The target is a TrmB N-terminal domain-containing transcription regulator from a Candidatus Bathyarchaeota archaeon.

Target sequence: MTDQGAQGAEPVLESLSQVERAVYELIIRAGDLMAKDVPSKMAGVIPRLVKKGLVEAYRRPATPDSRKKQTFLKAKKRE

Starting nanobody, numbered sequentially along the chain: QVQLQESGGGLVQPGGSLRLSCAASGTDIGDNIVGWYRQAPGKERELVASILTGDILLYAESVEGRFTISRDNVKNTLYLQMNSLKPEDTAMYYCRDEDYDSWGQGTQVTVSS

Here is the predicted structure of the unmutated complex.
Amino acid sequence: MTDQGAQGAEPVLESLSQVERAVYELIIRAGDLMAKDVPSKMAGVIPRLVKKGLVEAYRRPATPDSRKKQTFLKAKKRE
Amino acid sequence: QVQLQESGGGLVQPGGSLRLSCAASGTDIGDNIVGWYRQAPGKERELVASILTGDILLYAESVEGRFTISRDNVKNTLYLQMNSLKPEDTAMYYCRDEDYDSWGQGTQVTVSS
Repeated sequence: MTDQGAQGAEPVLESLSQVERAVYELIIRAGDLMAKDVPSKMAGVIPRLVKKGLVEAYRRPATPDSRKKQTFLKAKKRE
Repeated sequence: QVQLQESGGGLVQPGGSLRLSCAASGTDIGDNIVGWYRQAPGKERELVASILTGDILLYAESVEGRFTISRDNVKNTLYLQMNSLKPEDTAMYYCRDEDYDSWGQGTQVTVSS
């Protein structure tokens, strides 16, 4: 019998609301997502995702030539 | 128990400025994820600005460049400096602490000629 049938065992992932999950998956798909590219009606869950330890935010220029830094989001590594 | 109390709202003309304050007790907000949300009549509550882990600031696109979030850890107070106010900024403004899932009761900002 396989023990591979258990999925979503991590409690924090099971605690996500529908909107939180949608934003988390958007960040994972993008790999490195500029925060302003999250749909504005969904952006309110970003602080909660950071607090839950699933997402981290950081600052960098959007392009190497830009002097303006933007806030980016990426999925936090799980180890 | 965590308590958050907003103040500083009021009536202001377009182009004007206001500074909101959120006095916190029951927690030391210096390491917490804290922020401001707002709700206009007939609309859902939306993020305005937040201070994330590592003091990374997050702003709604509609307010970026006009609003500045900050905090004073000595006074245990969160601030929102609102400049170049527009009628669409009219809303009830709420302080939130994500670490305790706590909300203040709100302060009204009305931008009208």

Every structure and binding outcome here comes from computation, not measurement.

## Step 1: E98Q

What does E98Q, in the binder's CDR3, do to the starting template? Predicted binding is greatly reduced. E98 lies against the target's helical P47, R48 and K51 and forms a salt bridge with R48. Glutamine is similar in size but neutral, and no reliable complex emerges, suggesting that the charge matters.

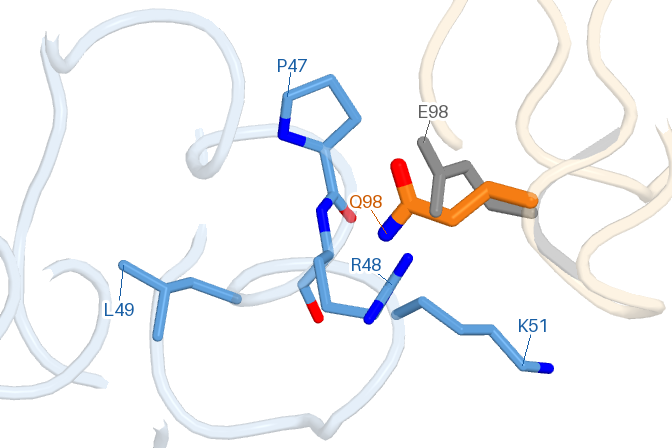
E98Q laid onto the template's pose near target P47, R48, L49 and K51, with the old side chain gray, the new one orange and the target blue. These views use one predicted model apiece and draw its polar contacts as dashes; the text counts only contacts that most of the models share.

## Step 2: R96D

How does the CDR3 charge reversal R96D fare? The calculation strongly disfavors it. The binder's R96 sits near the target's R48, also positive, so an acid looks attractive. Yet the variant finds no convincing placement, which that pairing alone cannot explain.

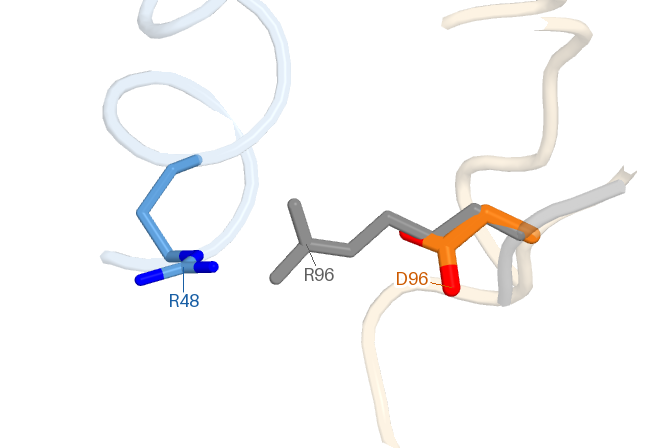
R96D laid onto the template's pose near target R48.

## Step 3: S50P and L58G

What about S50P and L58G together in CDR2? The variant is a much poorer predicted binder, with no dependable pose. The binder's S50 rests on target P47, and its L58 on I46 and P47. Proline constrains the backbone and glycine removes a hydrophobic side chain, so either could be responsible.

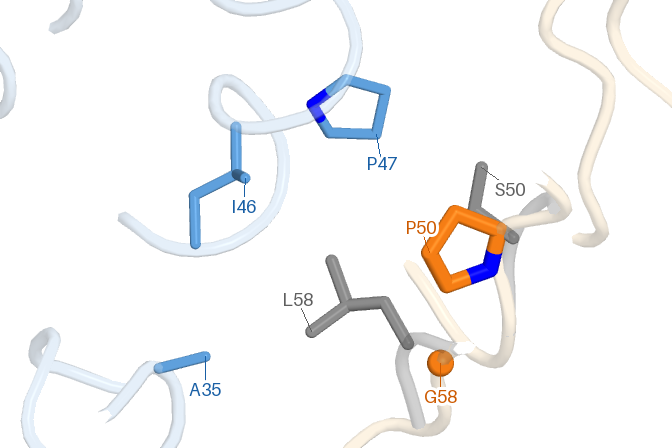
S50P and L58G laid onto the template's pose near target A35, I46 and P47.

## Step 4: I33L

How does the isomer swap I33L play out in CDR1? It is expected to reduce affinity sharply. The binder's I33 nestles against target P47, V50 and K51, whereas leucine leaves the docking uncertain. Leucine branches farther from the backbone, so shape probably counts alongside hydrophobicity.

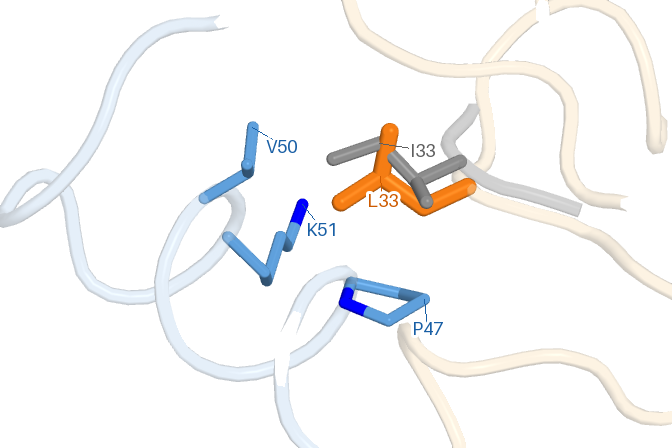
I33L beside target P47, V50 and K51.

## Step 5: E98R

What happens with E98R in CDR3? Predicted binding falls steeply, and no reliable pose remains. Arginine would replace the salt bridge to target R48 with a positive charge close to both R48 and K51. Together with E98Q, this points to a need for an acid here.

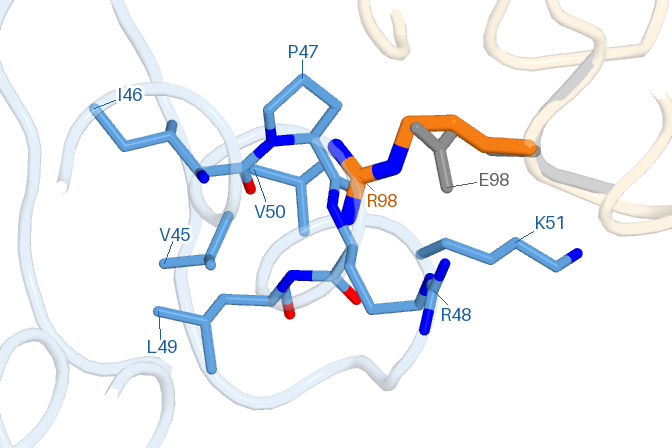
E98R laid onto the template's pose near target V45 through K51.

## Step 6: L58F and R96G

What comes of pairing L58F in CDR2 with R96G in CDR3? The pair is heavily disfavored by the calculation, and the binder's placement becomes unclear. Phenylalanine may crowd target I46 and P47, where leucine fitted, while glycine strips away the side chain near target R48. Their effects cannot be separated.

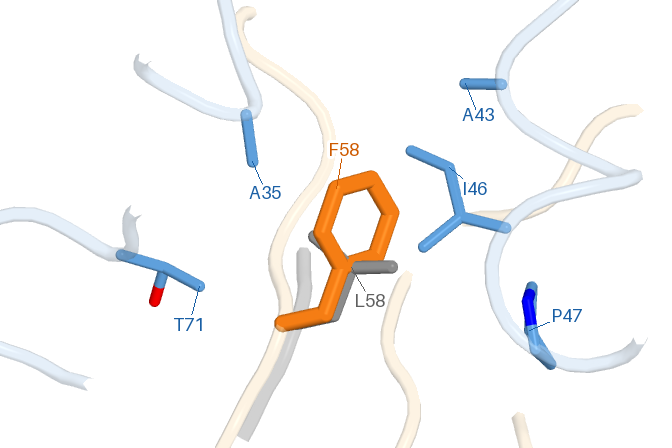
L58F beside target A35, A43, I46, P47 and T71.

## Step 7: D31V and R96K

How do D31V in CDR1 and R96K in CDR3 compare with the template? The variant is a better predicted binder and becomes the new template. Neither residue at binder position 31 touches the target consistently. K96 only grazes target R48, perhaps easing repulsion while staying positive, and the binder's L58 loses contact with target P47. Either mutation could supply the gain.

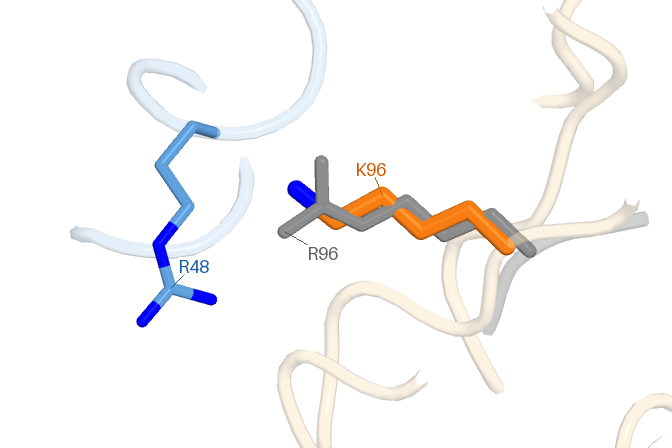
R96K beside target R48.

## Step 8: L52I and L57V

What do L52I and L57V do in CDR2? Predicted binding is reduced. The binder's I52 keeps leucine's contact with target P47 and adds V50, while binder I56 and L58 pick up target Y58 and T71, respectively. However, V57 lacks the backbone hydrogen bond that L57 made to the target's strand residue T71. That loss may outweigh the extra packing, though neither mutation is tested alone.

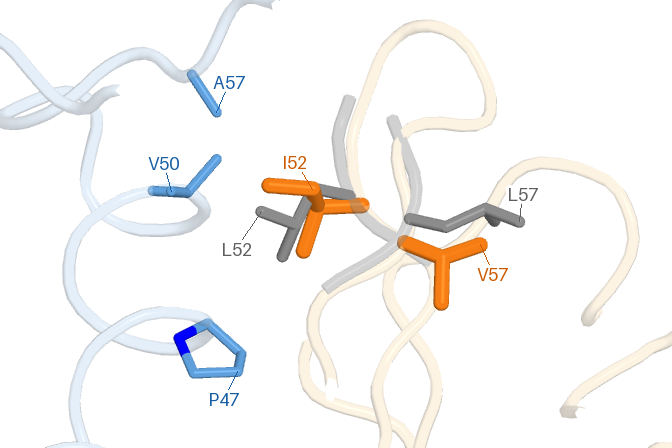
L52I and L57V with target P47, V50 and A57.

## Step 9: I56S

How does a small polar residue, I56S, fare in CDR2? It is expected to reduce affinity. Isoleucine covers the target's strand residues A57 and R59. Serine still touches A57 and hydrogen-bonds to its backbone, but misses R59. Despite new packing by binder L52, T53 and L58, the larger nonpolar side chain seems more valuable.

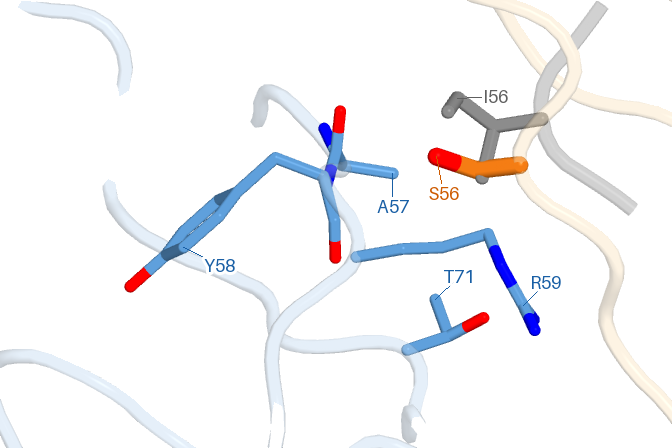
I56S beside target A57, Y58, R59 and T71.

## Step 10: S50M

What is the effect of S50M in CDR2? The result is a far poorer predicted binder. In this template, the binder's S50 only brushes target P47. Methionine might have filled the gap, but it yields no trustworthy pose, hinting that space is limited.

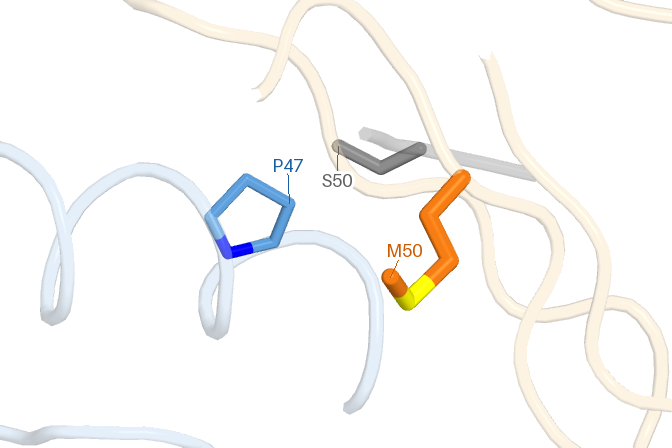
S50M beside target P47.

## Step 11: S50E

And an acid at the same position, S50E? This too is strongly disfavored by the calculation, with no settled complex. Where serine lightly meets target P47, glutamate would bring both bulk and charge to a nonpolar ring, probably a poor match.

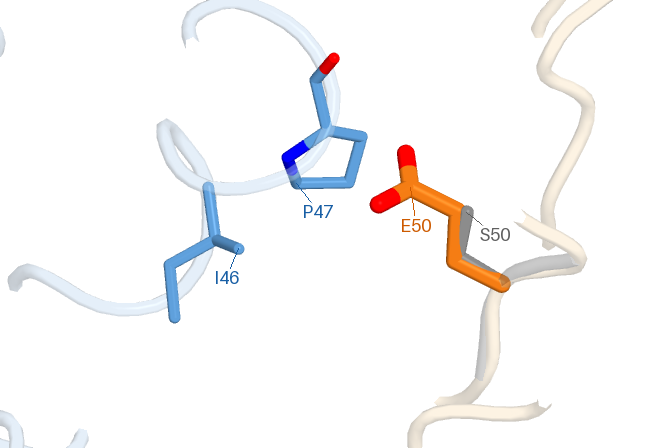
S50E laid onto the template's pose near target I46 and P47.

## Step 12: L52R

What follows from L52R in CDR2? Predicted binding drops sharply. The binder's L52 makes a hydrophobic contact with target P47, whereas the arginine variant cannot be placed with confidence. A long, charged side chain likely suits this nonpolar patch badly.

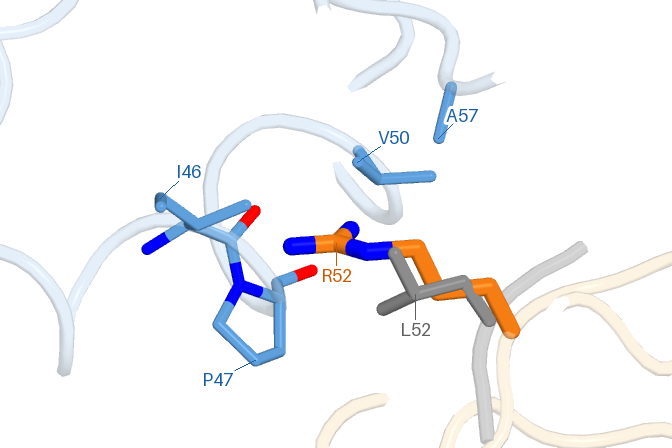
L52R laid onto the template's pose near target I46, P47, V50 and A57.

## Step 13: K96D

How does aspartate at binder position 96 fare in this template, as K96D? It is expected to reduce affinity greatly. Lysine's glancing contact with target R48 gives way to an uncertain pose, echoing R96D. Perhaps a positive residue here supports the acid-rich CDR3 itself, though the target contacts cannot show this.

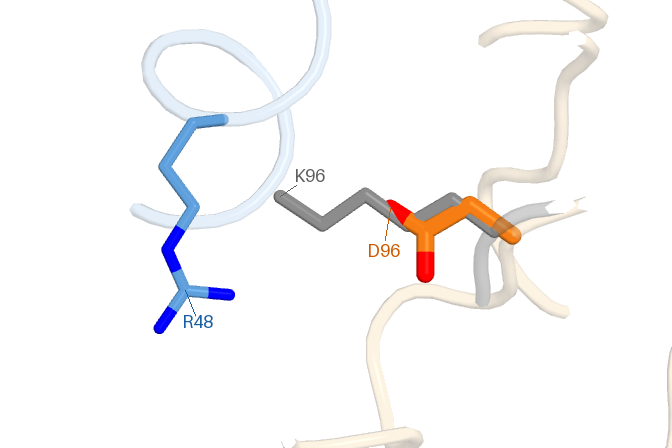
K96D laid onto the template's pose near target R48.

## Step 14: S50L and D101E

What about S50L in CDR2 with D101E in CDR3? The calculation disfavors the pair. The binder's L50 rests more fully on target P47 than serine did, but E101 loses aspartate's packing and salt bridge with target R48.

Elsewhere, binder I33 releases target K51, L52 leaves P47, and L58 reaches A35, while the binder's E98 switches a backbone hydrogen bond from target R48 to K51. Either added bulk or the longer acid could cause this rearrangement.

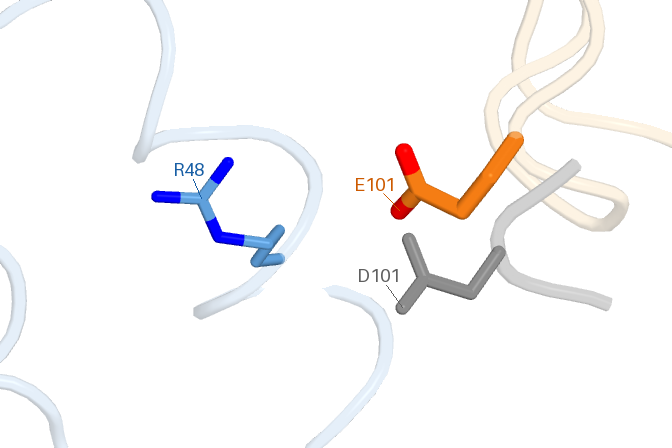
D101E beside target R48.

## Step 15: D99N

What does neutralizing a CDR3 acid with D99N do? Predicted binding is improved, and the variant becomes the template. The binder's D99 lies against target K51 and forms a salt bridge with it; asparagine keeps only the packing. The bridge thus appears dispensable, although the contacts do not explain the gain.

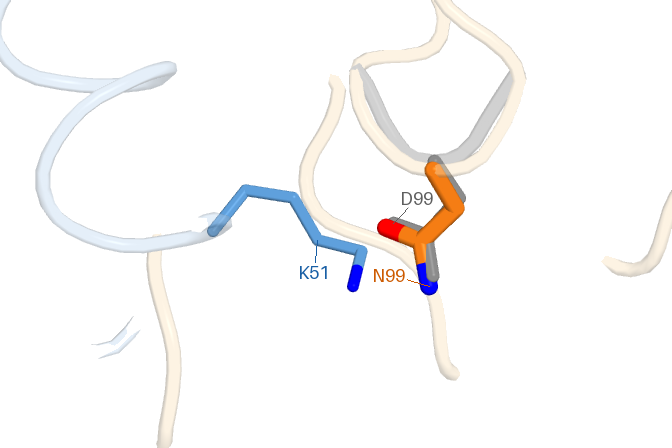
D99N beside target K51.

## Step 16: I56T and N99S

How do I56T in CDR2 and N99S in CDR3 fare together? They make a poorer predicted binder. In this template, the binder's I56 spans target A57, Y58 and R59, but threonine retains only A57. Serine at 99 scarcely reaches target K51, which asparagine leaned on. Both smaller residues give up packing, so both may contribute.

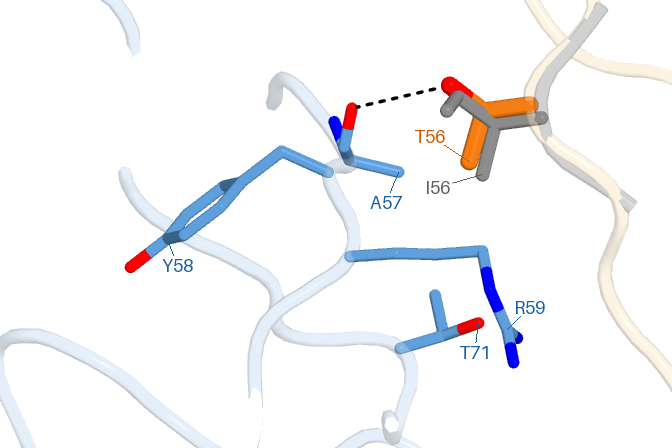
I56T beside target A57, Y58, R59 and T71.

## Step 17: Y100S

What happens when Y100S removes an aromatic ring from CDR3? It is expected to enhance affinity and is carried forward. Neither tyrosine nor serine makes lasting contact with the target, so the interface offers no direct explanation. An effect on loop shape is possible.

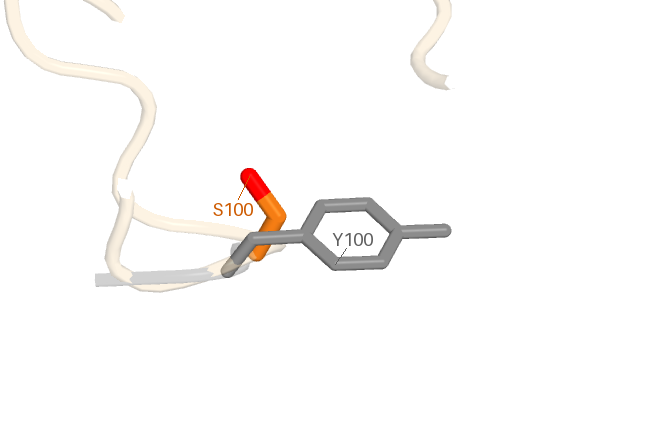
Y100S, with no target residue close enough to be drawn.

## What the predictions favor

The best design carries D31V, R96K, D99N and Y100S. It is a far better predicted binder than the starting nanobody, with a confidently modelled interface.

Final sequence: QVQLQESGGGLVQPGGSLRLSCAASGTDIGVNIVGWYRQAPGKERELVASILTGDILLYAESVEGRFTISRDNVKNTLYLQMNSLKPEDTAMYYCKDENSDSWGQGTQVTVSS

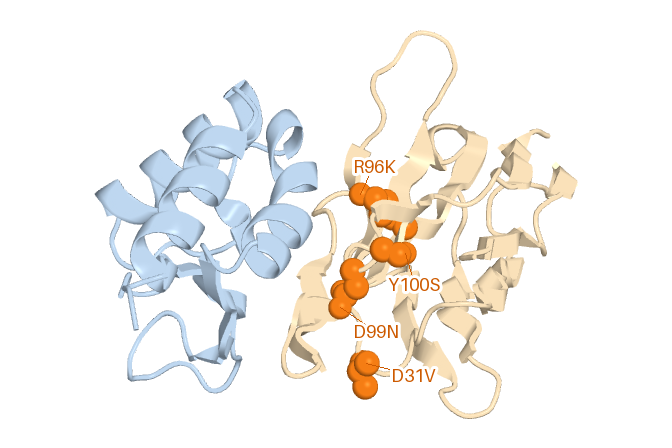
The whole final complex, with the target pale blue, the binder pale orange and side chains that differ from the start as orange spheres.

The predictions favor nonpolar cover for the target's helix around P47: binder I33 on P47, V50 and K51, L52 on P47, and L58 on I46. From the binder's framework, Y37 hydrogen-bonds to the backbone of target G44 and L47 rests on A43, though neither is varied. Along the target's strands, the favored arrangement has a large hydrophobic binder residue, I56, over A57 and R59, with binder L57 keeping its backbone hydrogen bond to T71.

Near target R48 and K51, the binder does best with glutamate at 98, even though the final model shows it packing without a salt bridge. Neutral asparagine is favored at 99 and serine at 100. Lysine at 96 and valine at 31 are supported only as a pair.

The predictions argue against leucine at binder position 33, replacing the small serine at 50, arginine at 52, shrinking 56, aspartate at 96, and glutamine or arginine at 98. Opposite charges help only selectively, and additional contacts do not by themselves improve predicted binding.